# Mutating an antibody Fv against an ORF6N domain protein

The target is an ORF6N domain-containing protein from Enterobacterales: MPVLEWLGVRVVTTETLARGYGTETIRIRQNHHENKVRFVEGKHFFKVIGDELKNLRVALNYSQNPVSPKARSLILWTERGAARHAKMLETDQ

The starting binder is an antibody Fv: VH: QVQLVQSGAEVKKPGASVKVSCKASGYTFTDHYMHWVRQAPGQRLEWMGDIDPDNGVIGYNQKFKGRVTITRDTSASTAYMELSSLRSEDTAVYYCARGDNVYFYSWGQGTLVTVSS VL: DIVMTQSPLSLPVTPGEPASISCRSRQSDPYDPENAEYAWYLQKPGQSPQLLIYKLSNRFSGVPDRFSGSGSGTDFTLKISRVEAEDVGVYYCFQSDNDSLTFGGGTKLEIK

Predicted complex (target, then binder):
Amino acid sequence: MPVLEWLGVRVVTTETLARGYGTETIRIRQNHHENKVRFVEGKHFFKVIGDELKNLRVALNYSQNPVSPKARSLILWTERGAARHAKMLETDQ
Amino acid sequence: QVQLVQSGAEVKKPGASVKVSCKASGYTFTDHYMHWVRQAPGQRLEWMGDIDPDNGVIGYNQKFKGRVTITRDTSASTAYMELSSLRSEDTAVYYCARGDNVYFYSWGQGTLVTVSS
Amino acid sequence: DIVMTQSPLSLPVTPGEPASISCRSRQSDPYDPENAEYAWYLQKPGQSPQLLIYKLSNRFSGVPDRFSGSGSGTDFTLKISRVEAEDVGVYYCFQSDNDSLTFGGGTKLEIK
Repeated sequence: MPVLEWLGVRVVTTETLARGYGTETIRIRQNHHENKVRFVEGKHFFKVIGDELKNLRVALNYSQNPVSPKARSLILWTERGAARHAKMLETDQ
Repeated sequence: QVQLVQSGAEVKKPGASVKVSCKASGYTFTDHYMHWVRQAPGQRLEWMGDIDPDNGVIGYNQKFKGRVTITRDTSASTAYMELSSLRSEDTAVYYCARGDNVYFYSWGQGTLVTVSS
Repeated sequence: DIVMTQSPLSLPVTPGEPASISCRSRQSDPYDPENAEYAWYLQKPGQSPQLLIYKLSNRFSGVPDRFSGSGSGTDFTLKISRVEAEDVGVYYCFQSDNDSLTFGGGTKLEIK
């Protein structure tokens, strides 16, 4: 199965991350927002909008990570970002 | 030079429909989103919807879903917005705007639509 | 739905003085503030709107460096370091989410 990459880095969508952790996407989004200073763009996540998102849709479909054609932005989580979410969600329980 | 030239002012009665055109030039029409934004007198700007002319995918503001139809003709480099079941509160200037799926980079001159009995 | 509240509604300024316009957004469900995008538009008298600031703080092409944007959370600010006569008009804050694009109520900047 093709791996989704952004700027040469393996990434996953919030939906894939939530599914992998057995939680809802809202929990991932809330955790990111409430701990914003602990998540660094370029290190833990990338935010893709505009023409870059339009161009990324081919890769999203090919990697079987489809996103609504109406989506206006997309957060892509790196391995470091995913691991940080997992750690915080465990301690928050 | 990017230009968006809109069709002229319209006067309509309640219950009618209006279709505003926006002819684009100075760029490749299918490379950018086209948005529709209106402004009632003395009121804020209100986004109505958009279209990606490359694939025809449309986003509508939920407020207007069911009354607004956004289309395009790529051979004419023209976008259209049709608003049906007009009411007096639909009196506004209607703008087209070229951009990406978030931001509006270039705007048409606006089309005044007046709805009166 | 996003609710955008701007202040002040009217801003009379002496040329050469600074100006500051504030905007606060309030999202309804679903909660997704980190996917939001923020901008400022200016509508000069008798003209169509124009983009000033995108991605919260980036000046659009041709916008003078006296304009700056900043923000934290759902509060964001447009500042003009030294107001010039050509800056008169109505300033609109703007926020996106995946479902909608929403403008604030506007701040009318006037020379006093």

The site spans a helical stretch of the target carrying Arg29, His33 and Lys36, strand residues Lys47, Ile49 and Ser73, helical Lys54, and a loop from Pro69 to Arg72. All structures here are modelled, so every effect on binding is a prediction.

H: and L: mark the binder's heavy and light chains, each numbered sequentially, and target residues have no prefix. Each mutant is made from, and compared with, the best design so far.

## L:Pro33Glu

Q: In CDR-L1, L:Pro33 rests against His33. Does glutamate here loosen the binder's hold?

A: No, the predicted hold becomes firmer, and the mutation is kept. L:Glu33 still meets His33 and adds a salt bridge to Lys36, the likely source of the gain.

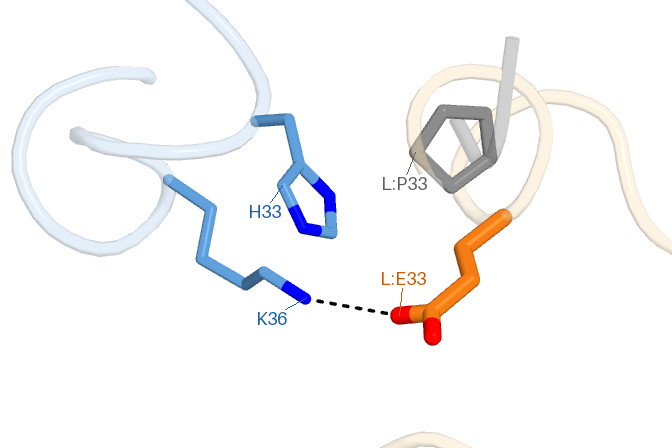
L:Pro33Glu, with the old side chain gray, the new one orange, and target His33 and Lys36 blue. In every panel, a dashed line is a polar contact in that particular model; the discussion ignores those that don't recur across predictions.

## H:Tyr33Phe, H:Asp50Asn, H:Gly59Asn and L:Asp29Thr

Q: H:Asp50 forms a salt bridge with Arg72, and L:Asp29 with Arg29. H:Gly59 grazes Arg72, while H:Tyr33 has no stable contact. Are these mutations worth keeping?

A: No, predicted binding declines sharply. The mutant cannot be placed reliably, so blaming the two lost acids is only an inference.

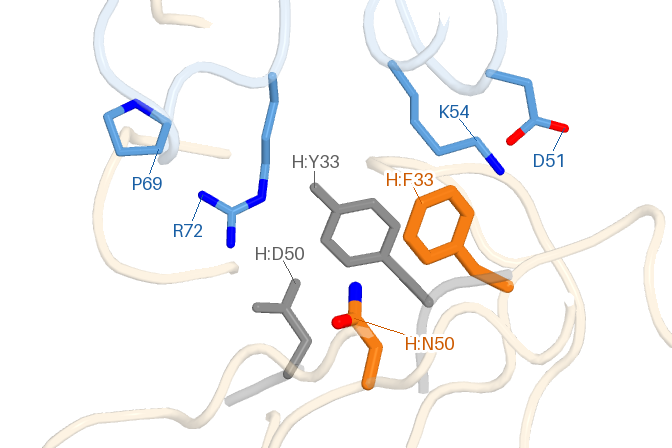
H:Tyr33Phe and H:Asp50Asn, with target Asp51, Lys54, Pro69 and Arg72.

## H:Asp52Tyr, L:Asp32Glu, L:Glu33Thr and L:Glu34His

Q: H:Asp52 pairs with Lys54, L:Asp32 with Arg29, and both glutamates with Lys36. Does this set undermine what the design does well?

A: Yes, severely, in the prediction. No dependable structure emerges, but removing three acids that face lysines is a plausible cause.

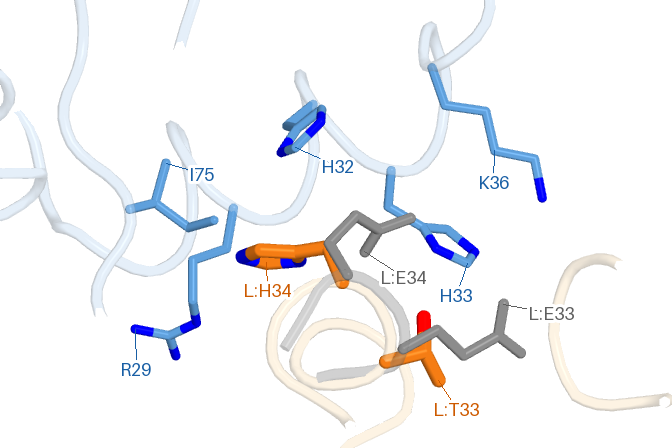
L:Glu34His and L:Glu33Thr, with target Arg29, His32, His33 and Lys36.

## L:Glu37Thr

Q: L:Glu37, in CDR-L1, bridges to Lys47 and lies against Ile49. Is threonine likely to strengthen binding?

A: No, it is predicted to weaken it. Threonine keeps the Ile49 contact but loses the salt bridge, and the L:Asp29 bridge to Arg29 also goes. Both losses may contribute.

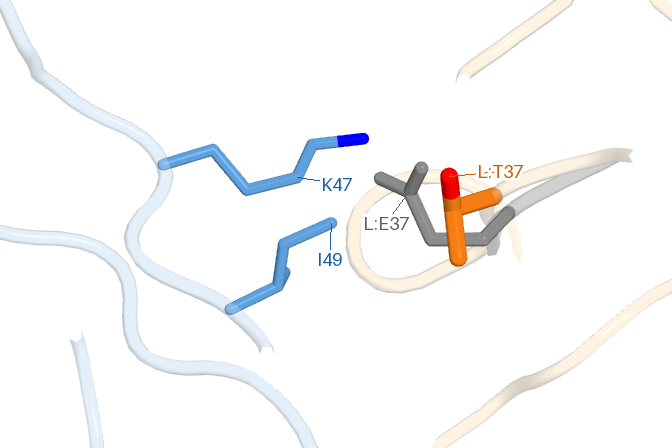
L:Glu37Thr, with target Lys47 and Ile49.

## H:Gly56Asn, H:Asn101Ser, L:Glu34Leu and L:Asn35Asp

Q: H:Asn101, in CDR-H3, hydrogen-bonds to Gly50, Ala71 and Arg72, while H:Gly56 has no regular partner. L:Glu34 contacts His32, His33, Lys36 and Lys47, and L:Asn35 bonds to Ser73. Which way does affinity move?

A: Upward, as modelled, and all four carry forward. L:Leu34 gives up a Lys36 salt bridge but nestles against Arg29 and both histidines, while L:Asp35 adds a bridge to Arg29. H:Ser101 keeps only the Arg72 backbone bond, and H:Asn56 stays unengaged. The light-chain pair may explain the gain, though neither is tested alone.

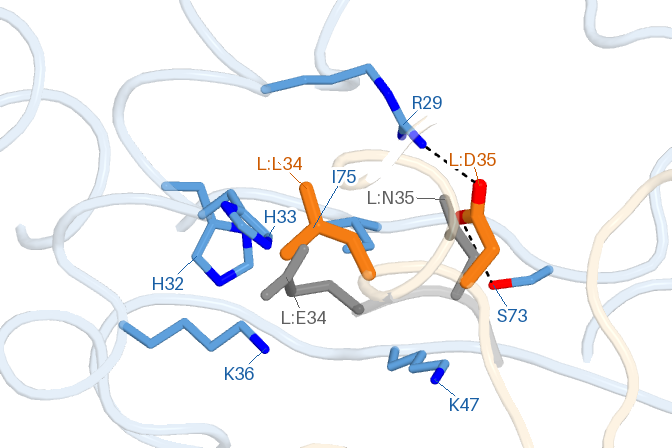
L:Glu34Leu and L:Asn35Asp, with target Arg29, His32, His33, Lys36 and Ser73.

## L:Glu37Thr in the new background

Q: L:Glu37 still meets Lys47 and Ile49. Does threonine reduce the hold this time?

A: No, the predicted hold is about the same, and the design keeps glutamate. The Lys47 bridge again disappears, but L:Lys55 gains one to Glu52, which may compensate.

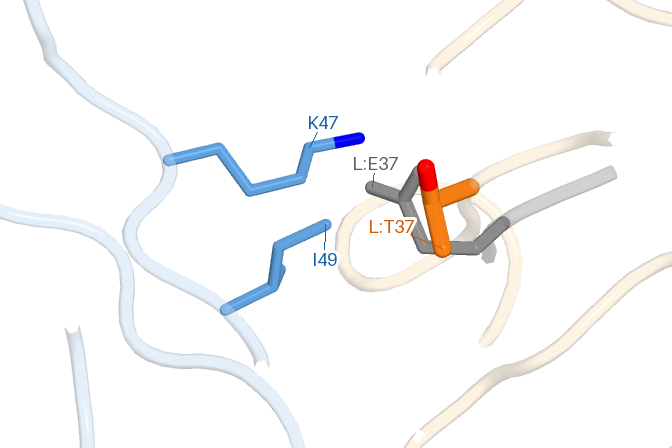
L:Glu37Thr, beside target Lys47 and Ile49.

## H:Asp52Trp, L:Leu34Asn and L:Asp97Glu

Q: H:Asp52 pairs with Lys54, L:Leu34 sits against Arg29, His32 and His33, and L:Asp97 brushes Arg72. Would these mutations be worth adopting?

A: No, computed binding falls steeply. The modelled complex is too uncertain to read, though losing both a charge pair and nonpolar packing could be responsible.

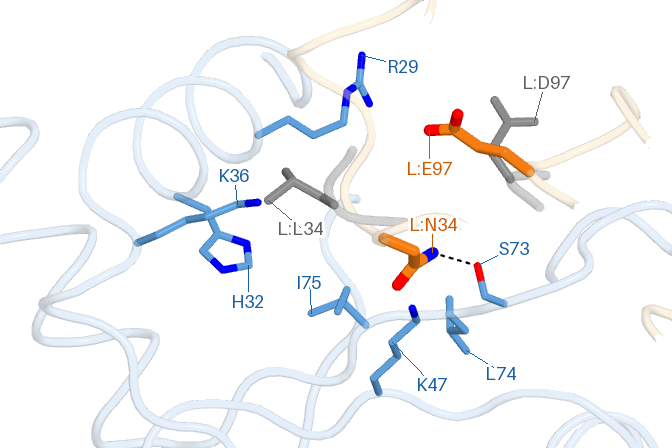
L:Leu34Asn and L:Asp97Glu, with target Arg29, His32, Lys36 and Ser73.

## L:Tyr31Ile, L:Glu33Asp, L:Leu34Tyr and L:Ala36Gly

Q: L:Tyr31 covers Ile26, Gln30 and His33, L:Glu33 pairs with Lys36, L:Leu34 lies on the same helix, and L:Ala36 makes a backbone bond to Lys47. Does reworking CDR-L1 undermine binding?

A: Yes, the predicted loss is large. L:Ile31 only skims Arg29, L:Asp33 bridges to Arg29, and L:Tyr34 moves onto Lys47, Ser73 and Ile75, while L:Gly36 keeps its bond. The loop appears to slip from its seat on the helix.

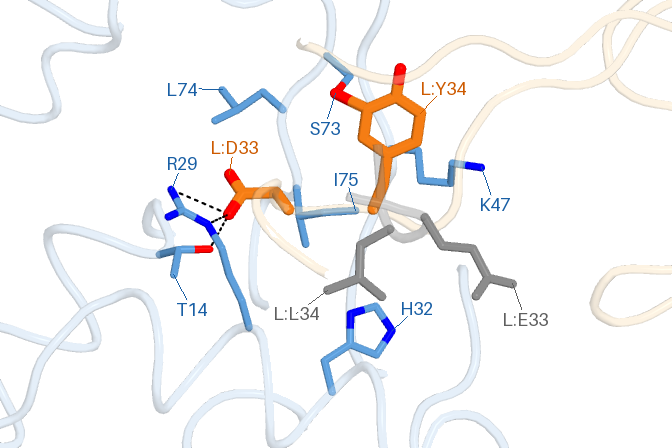
L:Leu34Tyr and L:Glu33Asp, with target Thr14, Arg29, Lys47, Ser73 and Ile75.

## H:Val102Ala, L:Tyr31Phe, L:Leu34Glu and L:Ser100Thr

Q: L:Tyr31 and L:Leu34 both lean on His33 and its neighbours. H:Val102 grazes Ile49, Gly50 and Arg72, and L:Ser100 has no lasting contact. Is stronger binding likely?

A: No, it is predicted to be much weaker. L:Phe31 adds packing against Arg29, whereas L:Glu34 leaves Arg29 and bridges to Lys36. Neither H:Ala102 nor L:Thr100 engages the target. Losing leucine and valine packing may outweigh the bridge.

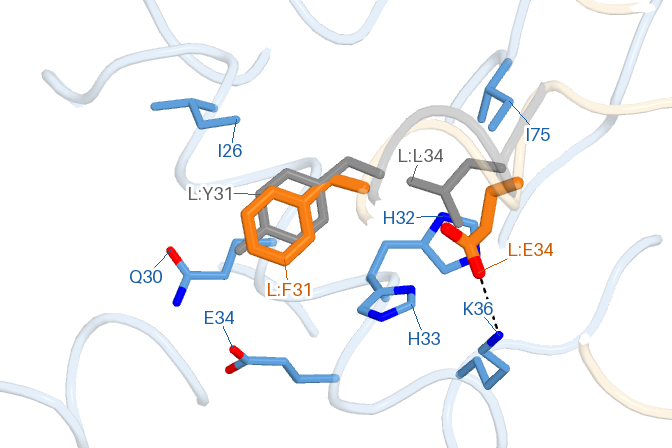
L:Leu34Glu and L:Tyr31Phe, with target Ile26, Gln30, His32, His33 and Lys36.

## L:Asp35Ser, L:Glu37Lys and L:Asp97Gln

Q: L:Asp35 pairs with Arg29, L:Glu37 pairs with Lys47, and L:Asp97 just reaches Arg72. Where does affinity go with these replacements?

A: Far downward, by prediction, with no trustworthy placement of the binder. Removing three acids and adding a lysine probably suits this basic surface poorly.

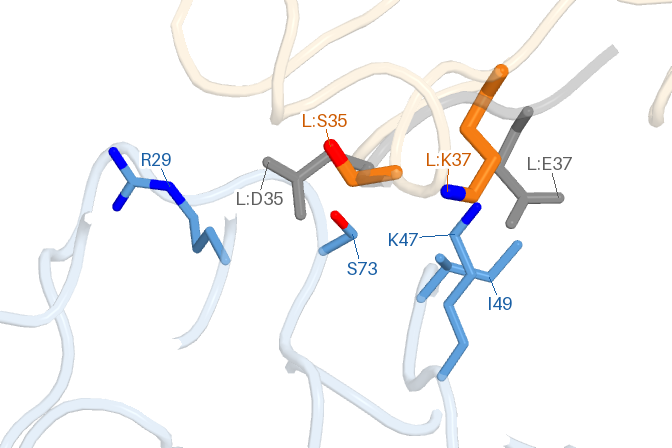
L:Asp35Ser and L:Glu37Lys, with target Arg29, Lys47, Ile49 and Ser73.

## H:Tyr103Leu, L:Tyr31Phe and L:Asp99Lys

Q: L:Tyr31 lies over Ile26, Gln30 and His33, H:Tyr103 skims Ile49, and L:Asp99 has no consistent partner. Does this trio loosen the hold?

A: No, the modelled hold tightens, and all three are kept. L:Phe31 retains the ring's contacts and also presses on Arg29, while H:Leu103 and L:Lys99 make no stable contact. Elsewhere, H:Asp100 gains Asp51 and H:Val102 settles onto Ile49. Better packing may be the reason, but no single mutation can take the credit.

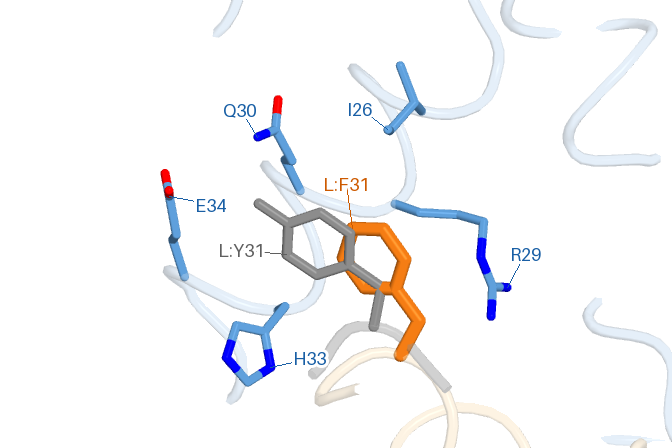
L:Tyr31Phe, with target Ile26, Arg29, Gln30 and His33.

## H:Val57Asp, H:Ser101Asn, L:Phe31Tyr and L:Leu34Glu

Q: H:Val57, in CDR-H2, rests on Pro69 and Lys70, H:Ser101 bonds to Arg72, and L:Phe31 and L:Leu34 share Arg29 and His33. Are a new acid and three reversions worth keeping?

A: No, expected binding drops greatly. H:Asp57 hardly reaches its neighbours, and L:Tyr31 and L:Glu34 cover less of the helix. H:Asn101 regains a bond to Ala71, apparently too little to offset the lost packing.

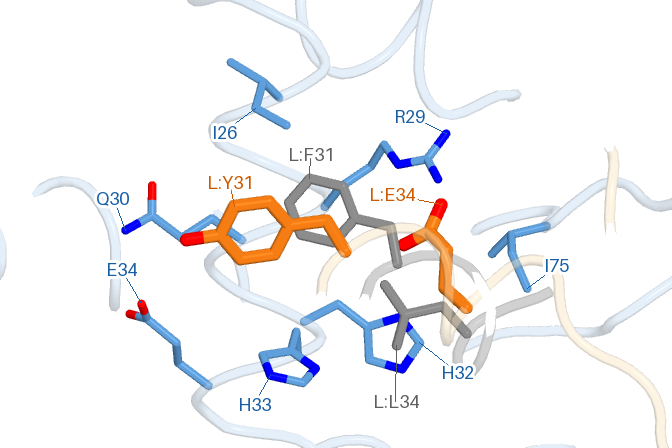
L:Leu34Glu and L:Phe31Tyr, with target Ile26, Arg29, Gln30, His32 and His33.

## L:Phe31Thr

Q: L:Phe31 spans Ile26, Arg29, Gln30 and His33. Does threonine undermine that grip?

A: Yes, predicted binding is far weaker. L:Thr31 reaches only Ile26, and L:Glu33 swaps Lys36 for Arg29. This single mutation suggests that the ring both covers the helix and positions the loop.

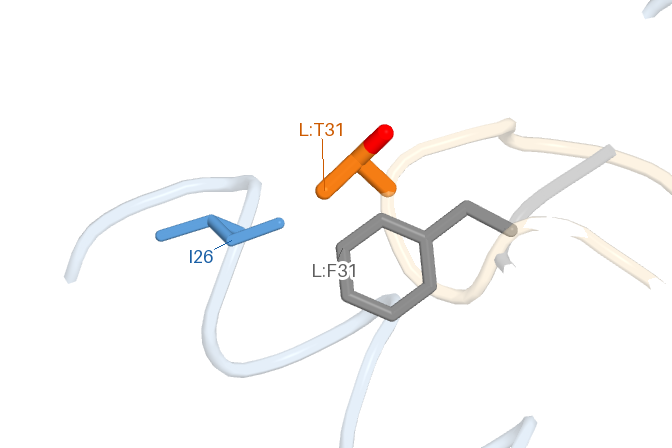
L:Phe31Thr beside target Ile26, with the old binder laid onto the new pose.

## H:Ile58Leu, H:Gly59Asn, L:Phe31Ile and L:Asn98Val

Q: H:Ile58 brushes Lys70, and H:Gly59 brushes Arg72. L:Phe31 covers the helix, while L:Asn98, in CDR-L3, hydrogen-bonds to the backbone of Arg72 and Ser73. Is this mutant likely to bind more strongly?

A: No, the model has it weaker. H:Leu58 gains a backbone bond to Lys70 and H:Asn59 stays marginal, but L:Ile31 misses Ile26 and His33, and valine cannot make asparagine's hydrogen bonds. Those losses probably dominate.

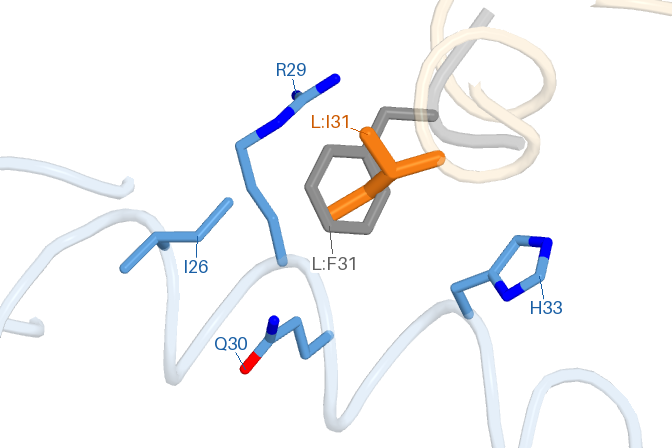
L:Phe31Ile, with target Ile26, Arg29, Gln30 and His33.

## H:Asp54Ser, L:Lys55Asn and L:Leu101Phe

Q: L:Lys55, in CDR-L2, lies against Ile49. H:Asp54 lightly touches Lys54, as L:Leu101 does Arg72. Which direction does affinity take?

A: Steeply downward, as computed. L:Asn55 loses Ile49 and H:Ser54 remains peripheral. L:Phe101 now presses on Arg72 while H:Trp47 loses it, perhaps through crowding, but the contacts do not clearly explain so large a drop.

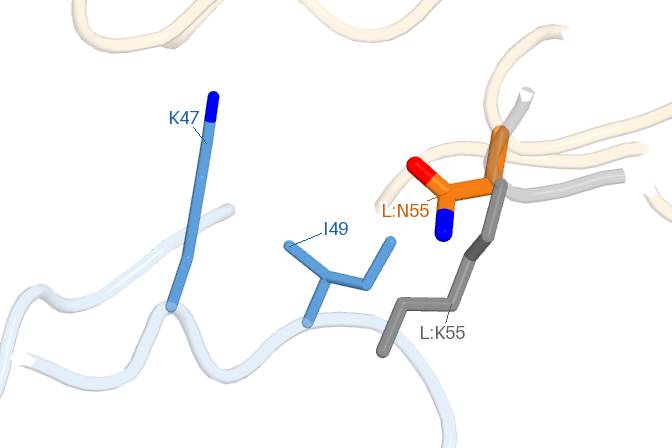
L:Lys55Asn, with target Lys47 and Ile49.

## H:Tyr33Phe, H:Ser101Asp and L:Asn98Thr

Q: H:Tyr33 grazes Pro69, H:Ser101 makes a backbone bond to Arg72, and L:Asn98 bonds to Arg72 and Ser73. Do these mutations reduce the hold?

A: Yes, the predicted hold is greatly reduced. Disturbed hydrogen bonding around Arg72 is possible, but there is no reliable structure to check.

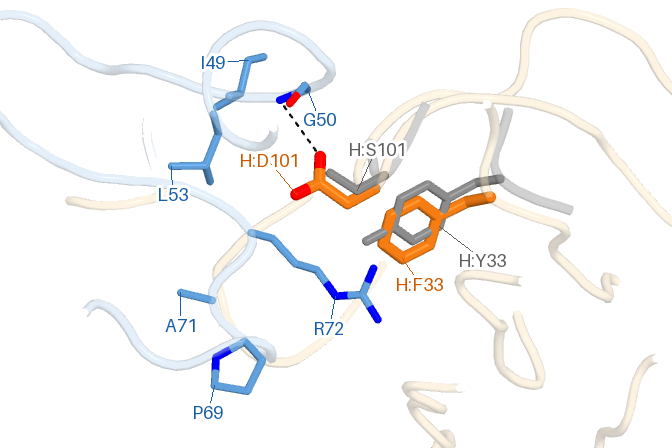
H:Ser101Asp and H:Tyr33Phe, with target Gly50, Pro69, Ala71 and Arg72.

## H:Asp100Lys

Q: H:Asp100, in CDR-H3, touches Gly50 and hydrogen-bonds to the backbone of Asp51, bringing two negative charges close. Would lysine be worth adopting?

A: No, predicted binding declines sharply, even though H:Lys100 forms a salt bridge with Asp51. The backbone bond goes, as does packing by L:Lys55 on Ile49 and L:Asn98 on Ser73. Aspartate's fit may matter more than local charge matching.

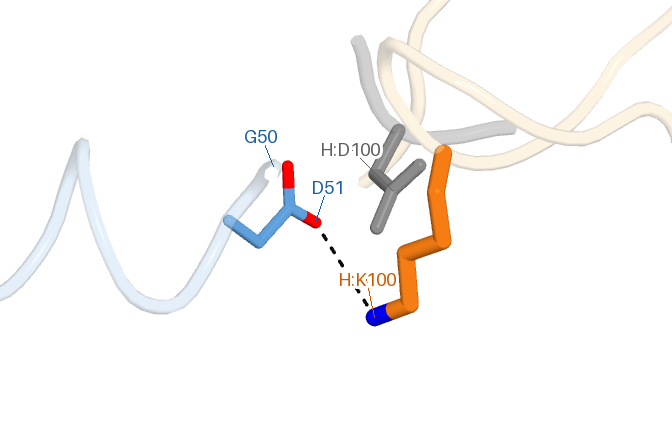
H:Asp100Lys, with target Gly50 and Asp51.

## The resulting design

The best design overall is: VH: QVQLVQSGAEVKKPGASVKVSCKASGYTFTDHYMHWVRQAPGQRLEWMGDIDPDNNVIGYNQKFKGRVTITRDTSASTAYMELSSLRSEDTAVYYCARGDSVLFYSWGQGTLVTVSS VL: DIVMTQSPLSLPVTPGEPASISCRSRQSDPFDELDAEYAWYLQKPGQSPQLLIYKLSNRFSGVPDRFSGSGSGTDFTLKISRVEAEDVGVYYCFQSDNKSLTFGGGTKLEIK

It carries H:Gly56Asn, H:Asn101Ser, H:Tyr103Leu, L:Tyr31Phe, L:Pro33Glu, L:Glu34Leu, L:Asn35Asp and L:Asp99Lys. It is predicted to bind far better than the start, and its interface is modelled with confidence.

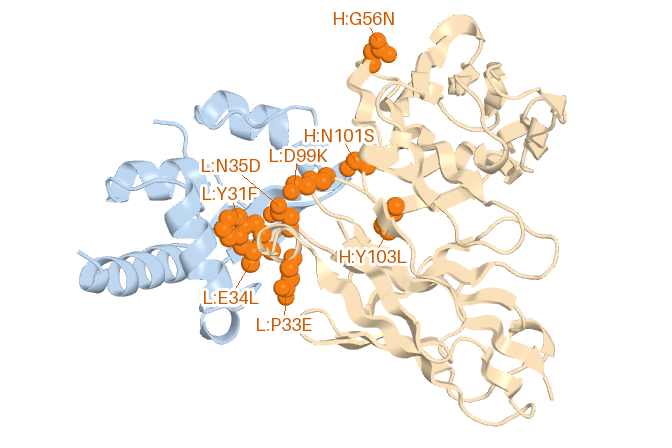
The whole final complex, with the target pale blue, the binder pale orange, and side chains that differ from the start as orange spheres.

## What this target wants from a binder

The predictions favor nonpolar packing on the helix around Arg29 and His33, supplied by an aromatic ring at L:31 and leucine at L:34. Around that patch they favor acids facing basic residues: L:Glu33 for Lys36, L:Asp35 for Arg29, H:Asp50 for Arg72 and H:Asp52 for Lys54. The value of L:Glu37 for Lys47 depends on the background.

They also favor short polar side chains at H:Asp100 and L:Asn98 to bond with the target's backbone, along with packing by H:Trp47 on Arg72, H:Val57 on Pro69, and H:Val102 and L:Lys55 on Ile49.

The predictions argue against shrinking L:31, making L:34 polar, stripping several acids at once, or placing lysine at H:100 for the sake of a salt bridge. Only L:31, L:33, L:37 and H:100 are tested singly, so the other preferences are less certain.